# Designing a minibinder against a response regulatory domain-containing protein

The target is a response regulatory domain-containing protein from Verrucomicrobiota.

Target sequence: MNILLVEDHQDTQRVLSTLLKHSGHQILVASNYLQALRLLVRTQPEVLLCDLGLPDGDGLDLVAKAKMQRPGIKTIAVTGRASDEEREIGLKAGFDHYVTKPLDFQALRALLAADK

Starting binder sequence: MSEKEEEEKYEKKVKKVVEKIAKERGVKNPDKLLEFFLEVFRALAYTFKKEKKGLTPEERYKNALKVFKAQLGDFLDFIIKNQ

The two are predicted to dock like this:
């Protein structure tokens, strides 16, 4: 699947890219909100995998824009913590799933293999 | 001890663990495996820095090493089997 990975930390980008490529996916990387928005429009990815802690913008706003562009896009939030309140806010914003940090890669693989 | 000195101290510990496992498992490209697992360790350390307030550098790297060791088997099996 074509995945837009939005992550500001280079080592995290490389780890996720390596693991997802081994699973047969194609990965485009954005290091911040503005890069993510540009790539989202230009490439129309099938999956948005987005770290919520972006330095220059709100991952919740990005997911809303992604759903407007492509209603069927799968959206997965990556977060260090997800209180029940944070999960409710993210689900209302359009995130389909959450993956907690530190990375639970088996959970991520399952989410990508499930419904598109 | 500076953050850089703590990072180097703990990365040496990661290197020793990875080198031992690479030798035991007969990994084809041990340098590439080490590079990947150092990236995993740094990603974990960054997670503690970003998501946990009030930790000293030593506490962040110590916690990152603990999680790294707990997750090592899961990542190793995936990476080796798909190489």
């Amino acid at each position: 699947m074509n995945i837009l990975l939005v992550e500001d930390h280079q080592d995290t980008q490389r780890v996720l890219s390596t693991l997802l490529k081994h699973s047969g996916h194609q990965i485009l990387v954005a290091s911040n909100y503005l890069q993510a928005l540009r790539l989202l429009v230009r490439t129309q990815p099938e999956v948005l995998l987005c770290d919520l802690g972006l330095p220059d913008g709100d991952g919740l706003d990005l997911v809303a824009k992604a759903k407007m562009q492509r209603p069927g896009i799968k959206t997965i939030a990556v977060t260090g913590r997800a209180s029940d309140e944070e999960r409710e806010i993210g689900l209302k914003a359009g995130f389909d799933h959450y993956v907690t940090k530190p990375l639970d890669f088996q959970a991520l693989r399952a989410l990508l293999a499930a419904d598109k | 001890m500076s953050e850089k000195e703590e990072e180097e101290k703990y990365e040496k510990k990661v290197k020793k663990v990875v080198e031992k496992i690479a030798k035991e498992r007969g990994v084809k490209n041990p340098d590439k495996l080490l590079e990947f697992f150092l990236e995993v360790f740094r990603a974990l350390a960054y997670t503690f820095k970003k998501e946990k307030k009030g930790l000293t550098p030593e506490e962040r790297y110590k916690n990152a090493l603990k999680v790294f060791k707990a997750q090592l088997g899961d990542f190793l099996d995936f990476i080796i089997k798909n190489q």

All structures and binding changes here are computed predictions, not measurements.

## F36->V

The starting binder is our first parent sequence. Its F36, on helix 2, rests against target V15, T18 and L19. True or false: F36->V leaves predicted binding about the same?

False; the design fares far worse, and the mutation is dropped. No reliable binding pose emerges, but valine may be too short to replace the ring.

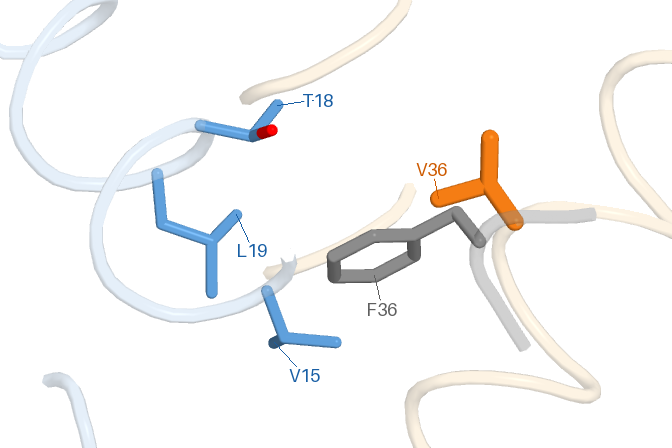
F36->V is shown with the old side chain in gray, the new one in orange, and target V15, T18 and L19 in blue. The close-ups each come from a single predicted structure, whose polar contacts are dashed; the text follows the consensus of the predictions, so the two can differ.

## F36->L

Leucine offers a longer side chain than valine to the same target patch. Is there any predicted binding penalty from F36->L?

Yes, a penalty, so F36 stays. L36 touches target T18 but misses V15 and L19. Elsewhere, binder R42 loses its salt bridge to target D11, while binder E51 gains one to target K101. Poorer coverage of the hydrophobic patch is the likely cost.

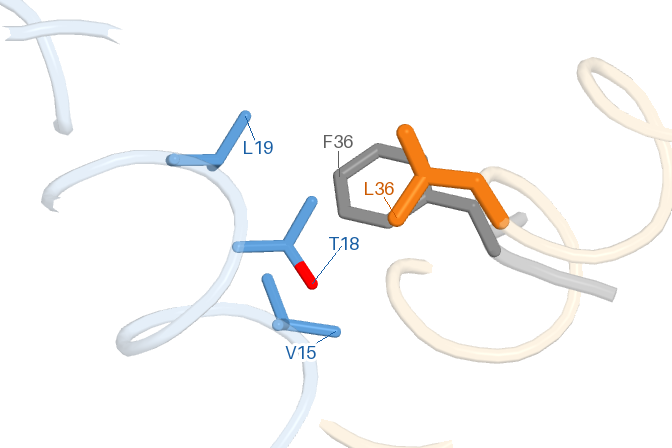
F36->L is shown beside target V15, T18 and L19.

## E51->K

Binder E51, on helix 2, lies against target G80. Does modelled binding go up, go down or stay flat when E51->K reverses the charge?

Down, and the parent sequence stands. The design cannot be placed on the target with confidence, so repulsion from nearby target K101 is only a guess.

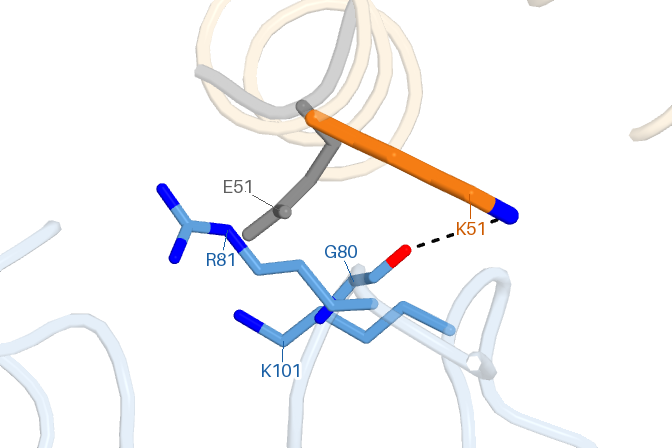
E51->K is shown near target G80, R81 and K101.

## V40->R

Binder V40, also on helix 2, contacts target V15. Can V40->R be expected to benefit binding?

No, it is predicted to be highly detrimental, and valine is retained. There is no dependable pose to inspect, but a long, charged side chain probably suits this nonpolar contact poorly.

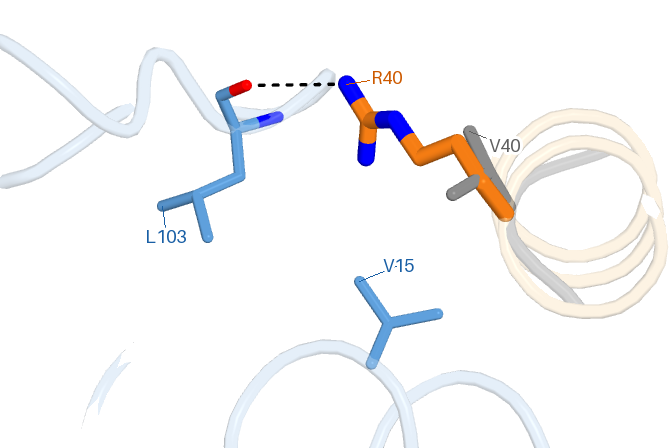
V40->R is shown with target V15 and L103.

## K50->R

On helix 2, binder K50 forms salt bridges with target D8 and D51, touches G53, hydrogen-bonds to its backbone, and sits near the like-charged K101. Suppose the K50->R design and the parent sequence are predicted to bind about equally. True or false?

True, and lysine stays. Arginine reproduces all those interactions, which likely explains the tie. Binder F78 also picks up target S23, without evident benefit.

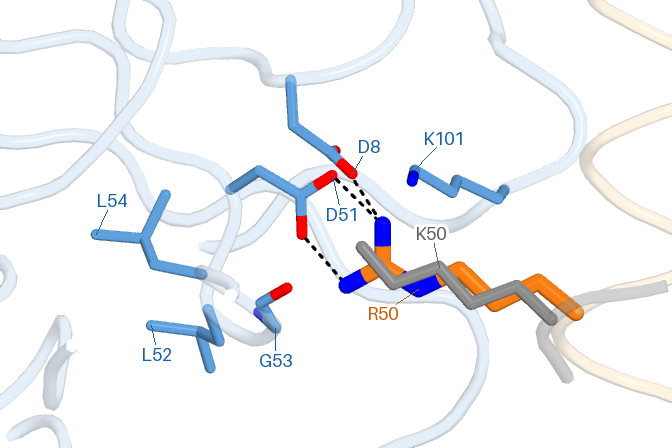
K50->R is shown among target residues including D8, D51, G53 and K101.

## Y46->H

Binder Y46, on helix 2, hydrogen-bonds to target D8 and leans on H9. Does Y46->H carry a computed binding penalty?

None; it brings a gain, and H46 joins the parent sequence. Histidine keeps the H9 contact but gives up the hydrogen bond. That bond appears dispensable, though the contacts do not explain the improvement.

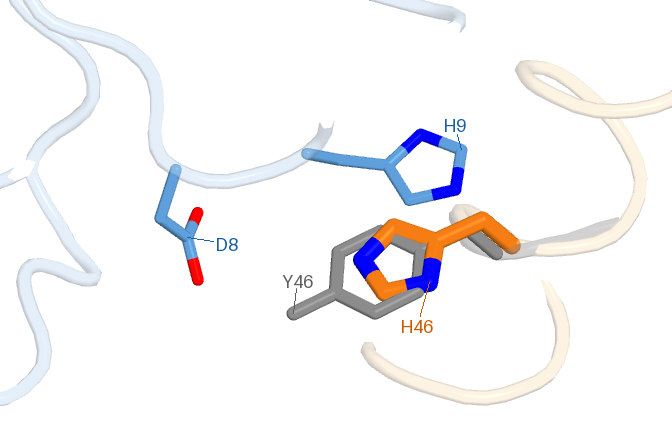
Y46->H is shown next to target D8 and H9.

## F78->H

On helix 3, binder F78 now touches target L19, H22, S23, F105 and R109. Up, down or flat: where does predicted binding go after F78->H?

Down, so the mutation is discarded. H78 hydrogen-bonds to target S23 and the L19 backbone and still touches F105 and R109, while binder E39 gains a salt bridge to target R14. These polar gains apparently fail to repay the lost packing against L19 and the cost of drawing histidine out of water.

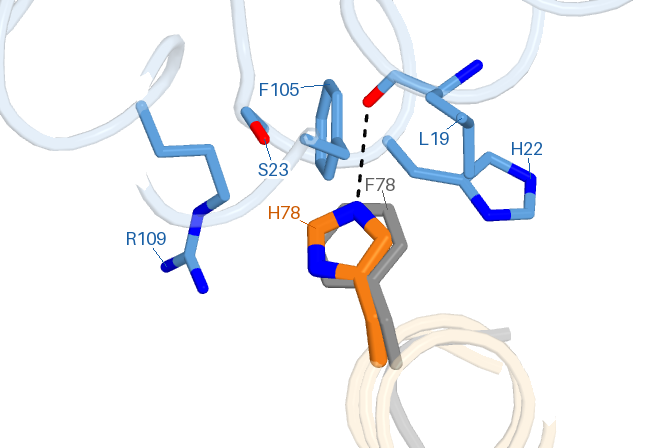
F78->H is shown with target L19, H22, S23, F105 and R109.

## F36->Y

F36->Y adds a hydroxyl to the binder ring that covers target V15, T18 and L19. Can this be regarded as beneficial for modelled binding?

No, it is strongly detrimental, and F36 remains. The bound arrangement is uncertain, but a hydroxyl may be hard to accommodate on this largely nonpolar patch.

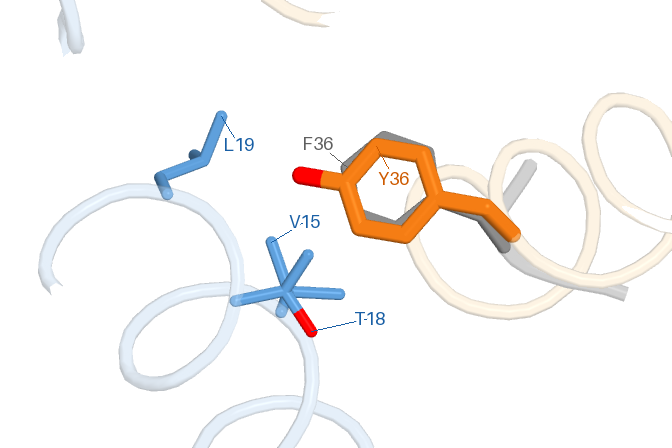
F36->Y is shown alongside target V15, T18 and L19.

## E39->A

Binder E39, on helix 2, touches target R14 and lies close to the negatively charged D11. Is it true that E39->A makes little difference to predicted binding?

No; the design does better and becomes the parent sequence. A39 settles against D11. Removing the repulsion between two acidic side chains plausibly outweighs losing the R14 contact.

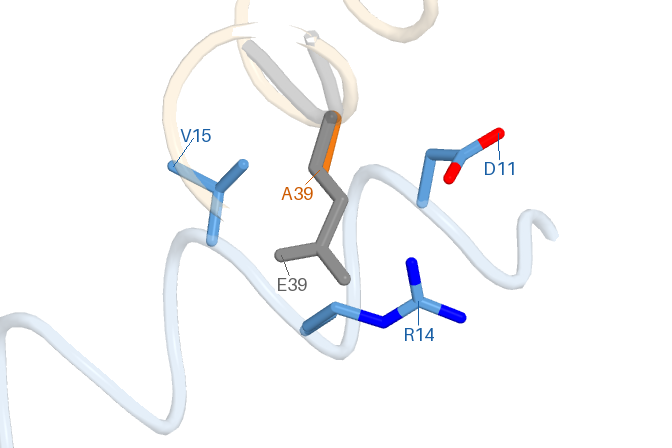
E39->A is shown near target D11, R14 and V15.

## A39->P

The binder's new alanine contacts target D11. Should we expect a binding penalty from A39->P?

Yes, a penalty is predicted, and alanine stays. P39 touches both D11 and R14, binder T47 reaches target P102, and binder K50 gains a salt bridge to target D51. These additions do not explain the loss. Proline lacks a backbone amide hydrogen and probably destabilizes helix 2.

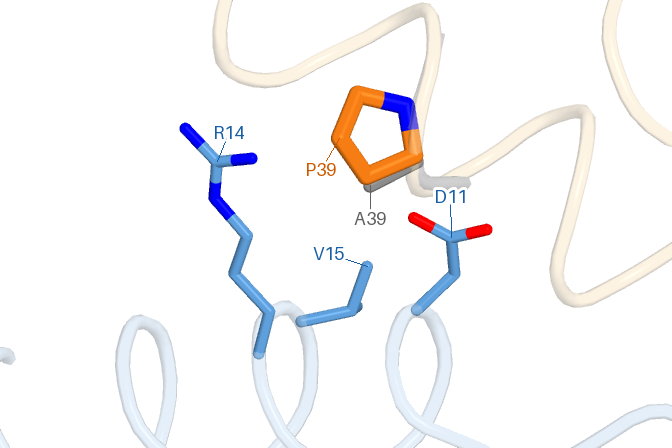
A39->P is shown beside target D11, R14 and V15.

## F36->Y

With A39 in place, binder F36 still covers target V15, T18 and L19. Does computed binding rise, fall or hold steady after F36->Y in this setting?

It falls, leaving the parent sequence unchanged. Y36 touches V15 and T18 and hydrogen-bonds to the V15 backbone, but loses L19. The new bond seems a poor trade for that hydrophobic contact.

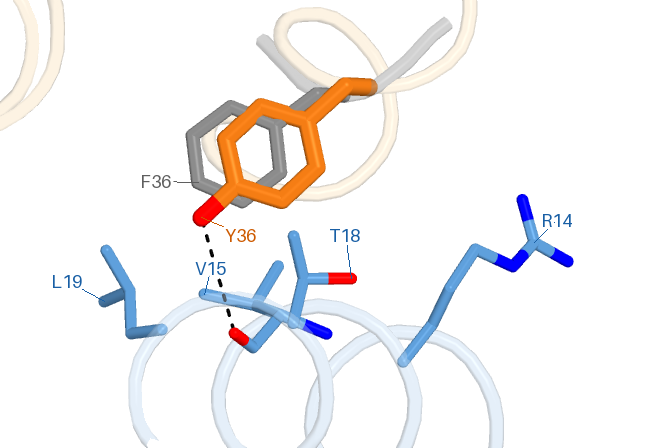
F36->Y is shown with target R14, V15, T18 and L19.

## F36->V

In the same parent sequence, F36->V puts a small, branched side chain where the ring meets target V15, T18 and L19. Does it help predicted engagement of the target?

No, it does great harm and is set aside. V36 only grazes V15 and T18, supporting the idea that hydrophobicity without reach is insufficient here.

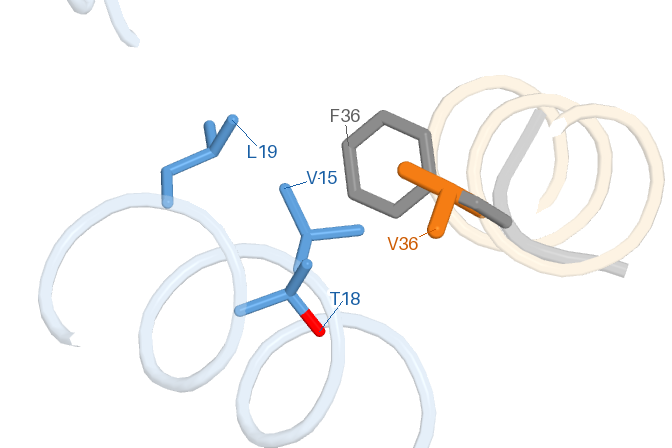
F36->V is shown opposite target V15, T18 and L19.

## F36->T

Threonine resembles valine in shape but carries a hydroxyl. Is there a modelled binding cost when F36->T replaces the ring lying on target V15, T18 and L19?

Yes, a large one, so phenylalanine is kept. T36 makes no lasting contact with the target, and binder F75 loses target F105. Binder E35 and T47 gain contacts with target R14 and P102, respectively, but threonine is probably too short and polar for these to compensate.

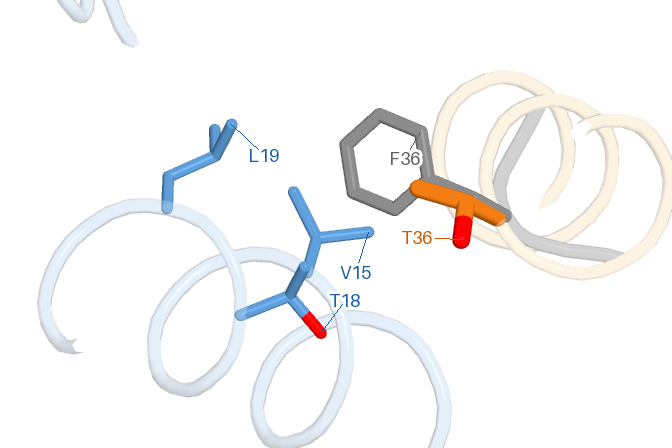
F36->T is shown near target V15, T18 and L19.

## F78->I

Back on helix 3, binder F78 spans target L19, H22, S23, F105 and R109. Is predicted binding up, down or flat after F78->I?

Up, by a wide margin, and I78 enters the parent sequence. It touches just the hydrophobic L19 and F105, while binder E35 gains a salt bridge to target R14. A compact, nonpolar side chain may fit here better than either phenylalanine or histidine, although the salt bridge could also contribute.

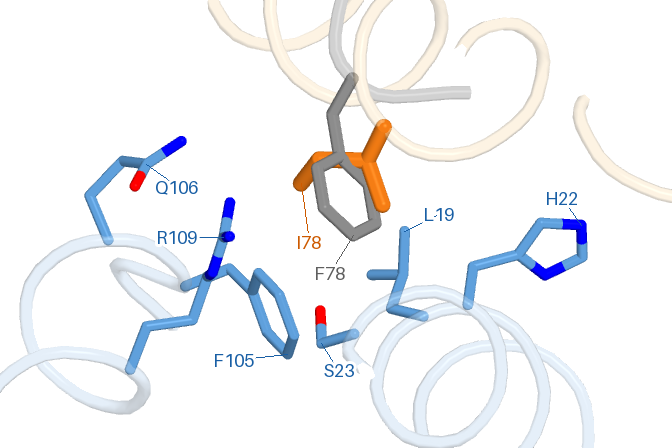
F78->I is shown among target L19, H22, S23, F105, Q106 and R109.

## F36->V

Binder F36 still contacts target V15, T18 and L19, now sharing L19 with binder I78. True or false: the F36->V design and this parent sequence have about equal predicted affinity?

False; the design is far worse and is not kept. V36 merely brushes T18. Binder I79 shifts from target H22 to L19, and I78 picks up H22, but this rearrangement apparently cannot replace the ring.

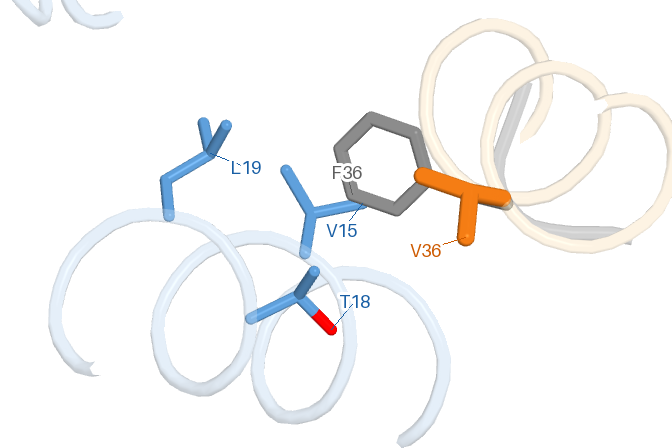
F36->V is shown with target V15, T18 and L19.

## F48->Y

Binder F48, on helix 2, rests on P102 in a target loop. Can F48->Y be counted as a benefit to computed binding?

No, it is inconsequential, and F48 stays. Y48 keeps the P102 contact, suggesting that either ring serves and the hydroxyl adds little.

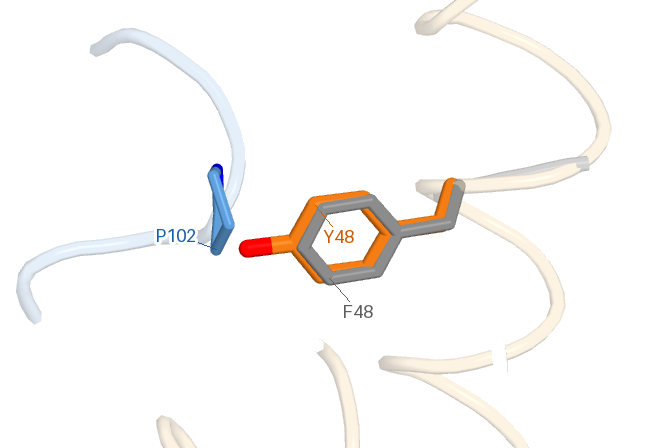
F48->Y is shown beside target P102.

## The resulting design

The best design carries Y46->H, E39->A and F78->I, and is predicted to bind far better than the starting binder.

Final binder sequence: MSEKEEEEKYEKKVKKVVEKIAKERGVKNPDKLLEFFLAVFRALAHTFKKEKKGLTPEERYKNALKVFKAQLGDFLDIIIKNQ

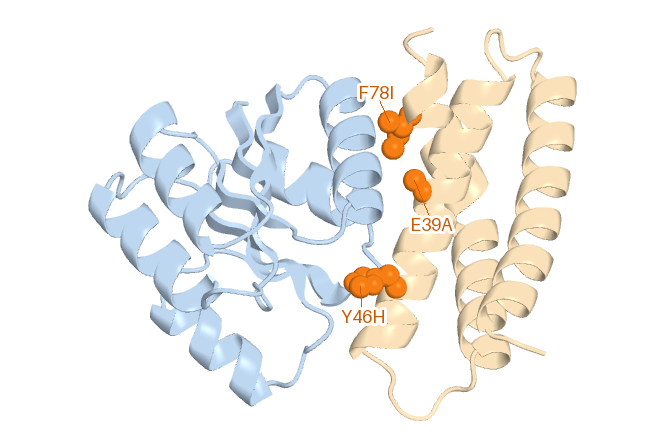
The whole final complex shows the target in pale blue and the binder in pale orange, with the changed side chains A39, H46 and I78 as orange spheres.

## What does this target want from a binder?

The predictions favor hydrophobic coverage of target V15, T18, L19 and F105, supplied by binder F36, V40, F75 and I78. Position 36 prefers phenylalanine to every alternative tried, whereas position 78 does best with the more compact isoleucine. Size and shape therefore seem to matter more than the sheer number of contacts.

Near target D11, the predictions favor a small, uncharged, helix-friendly residue at binder position 39. Beside target H9, they prefer histidine to tyrosine at position 46. Binder E35 adds a salt bridge to target R14, and binder Q71 a hydrogen bond to the target L103 backbone, though neither is tested by mutation. Position 48 accepts phenylalanine or tyrosine. Position 50 tolerates lysine or arginine in the starting binder and is not among the final contacts.

The predictions argue against shrinking F36 or adding a hydroxyl to it, and against arginine at 40, proline at 39, lysine at 51 and histidine at 78. On this target's hydrophobic patch, they favor keeping nonpolar packing over trading it for hydrogen bonds.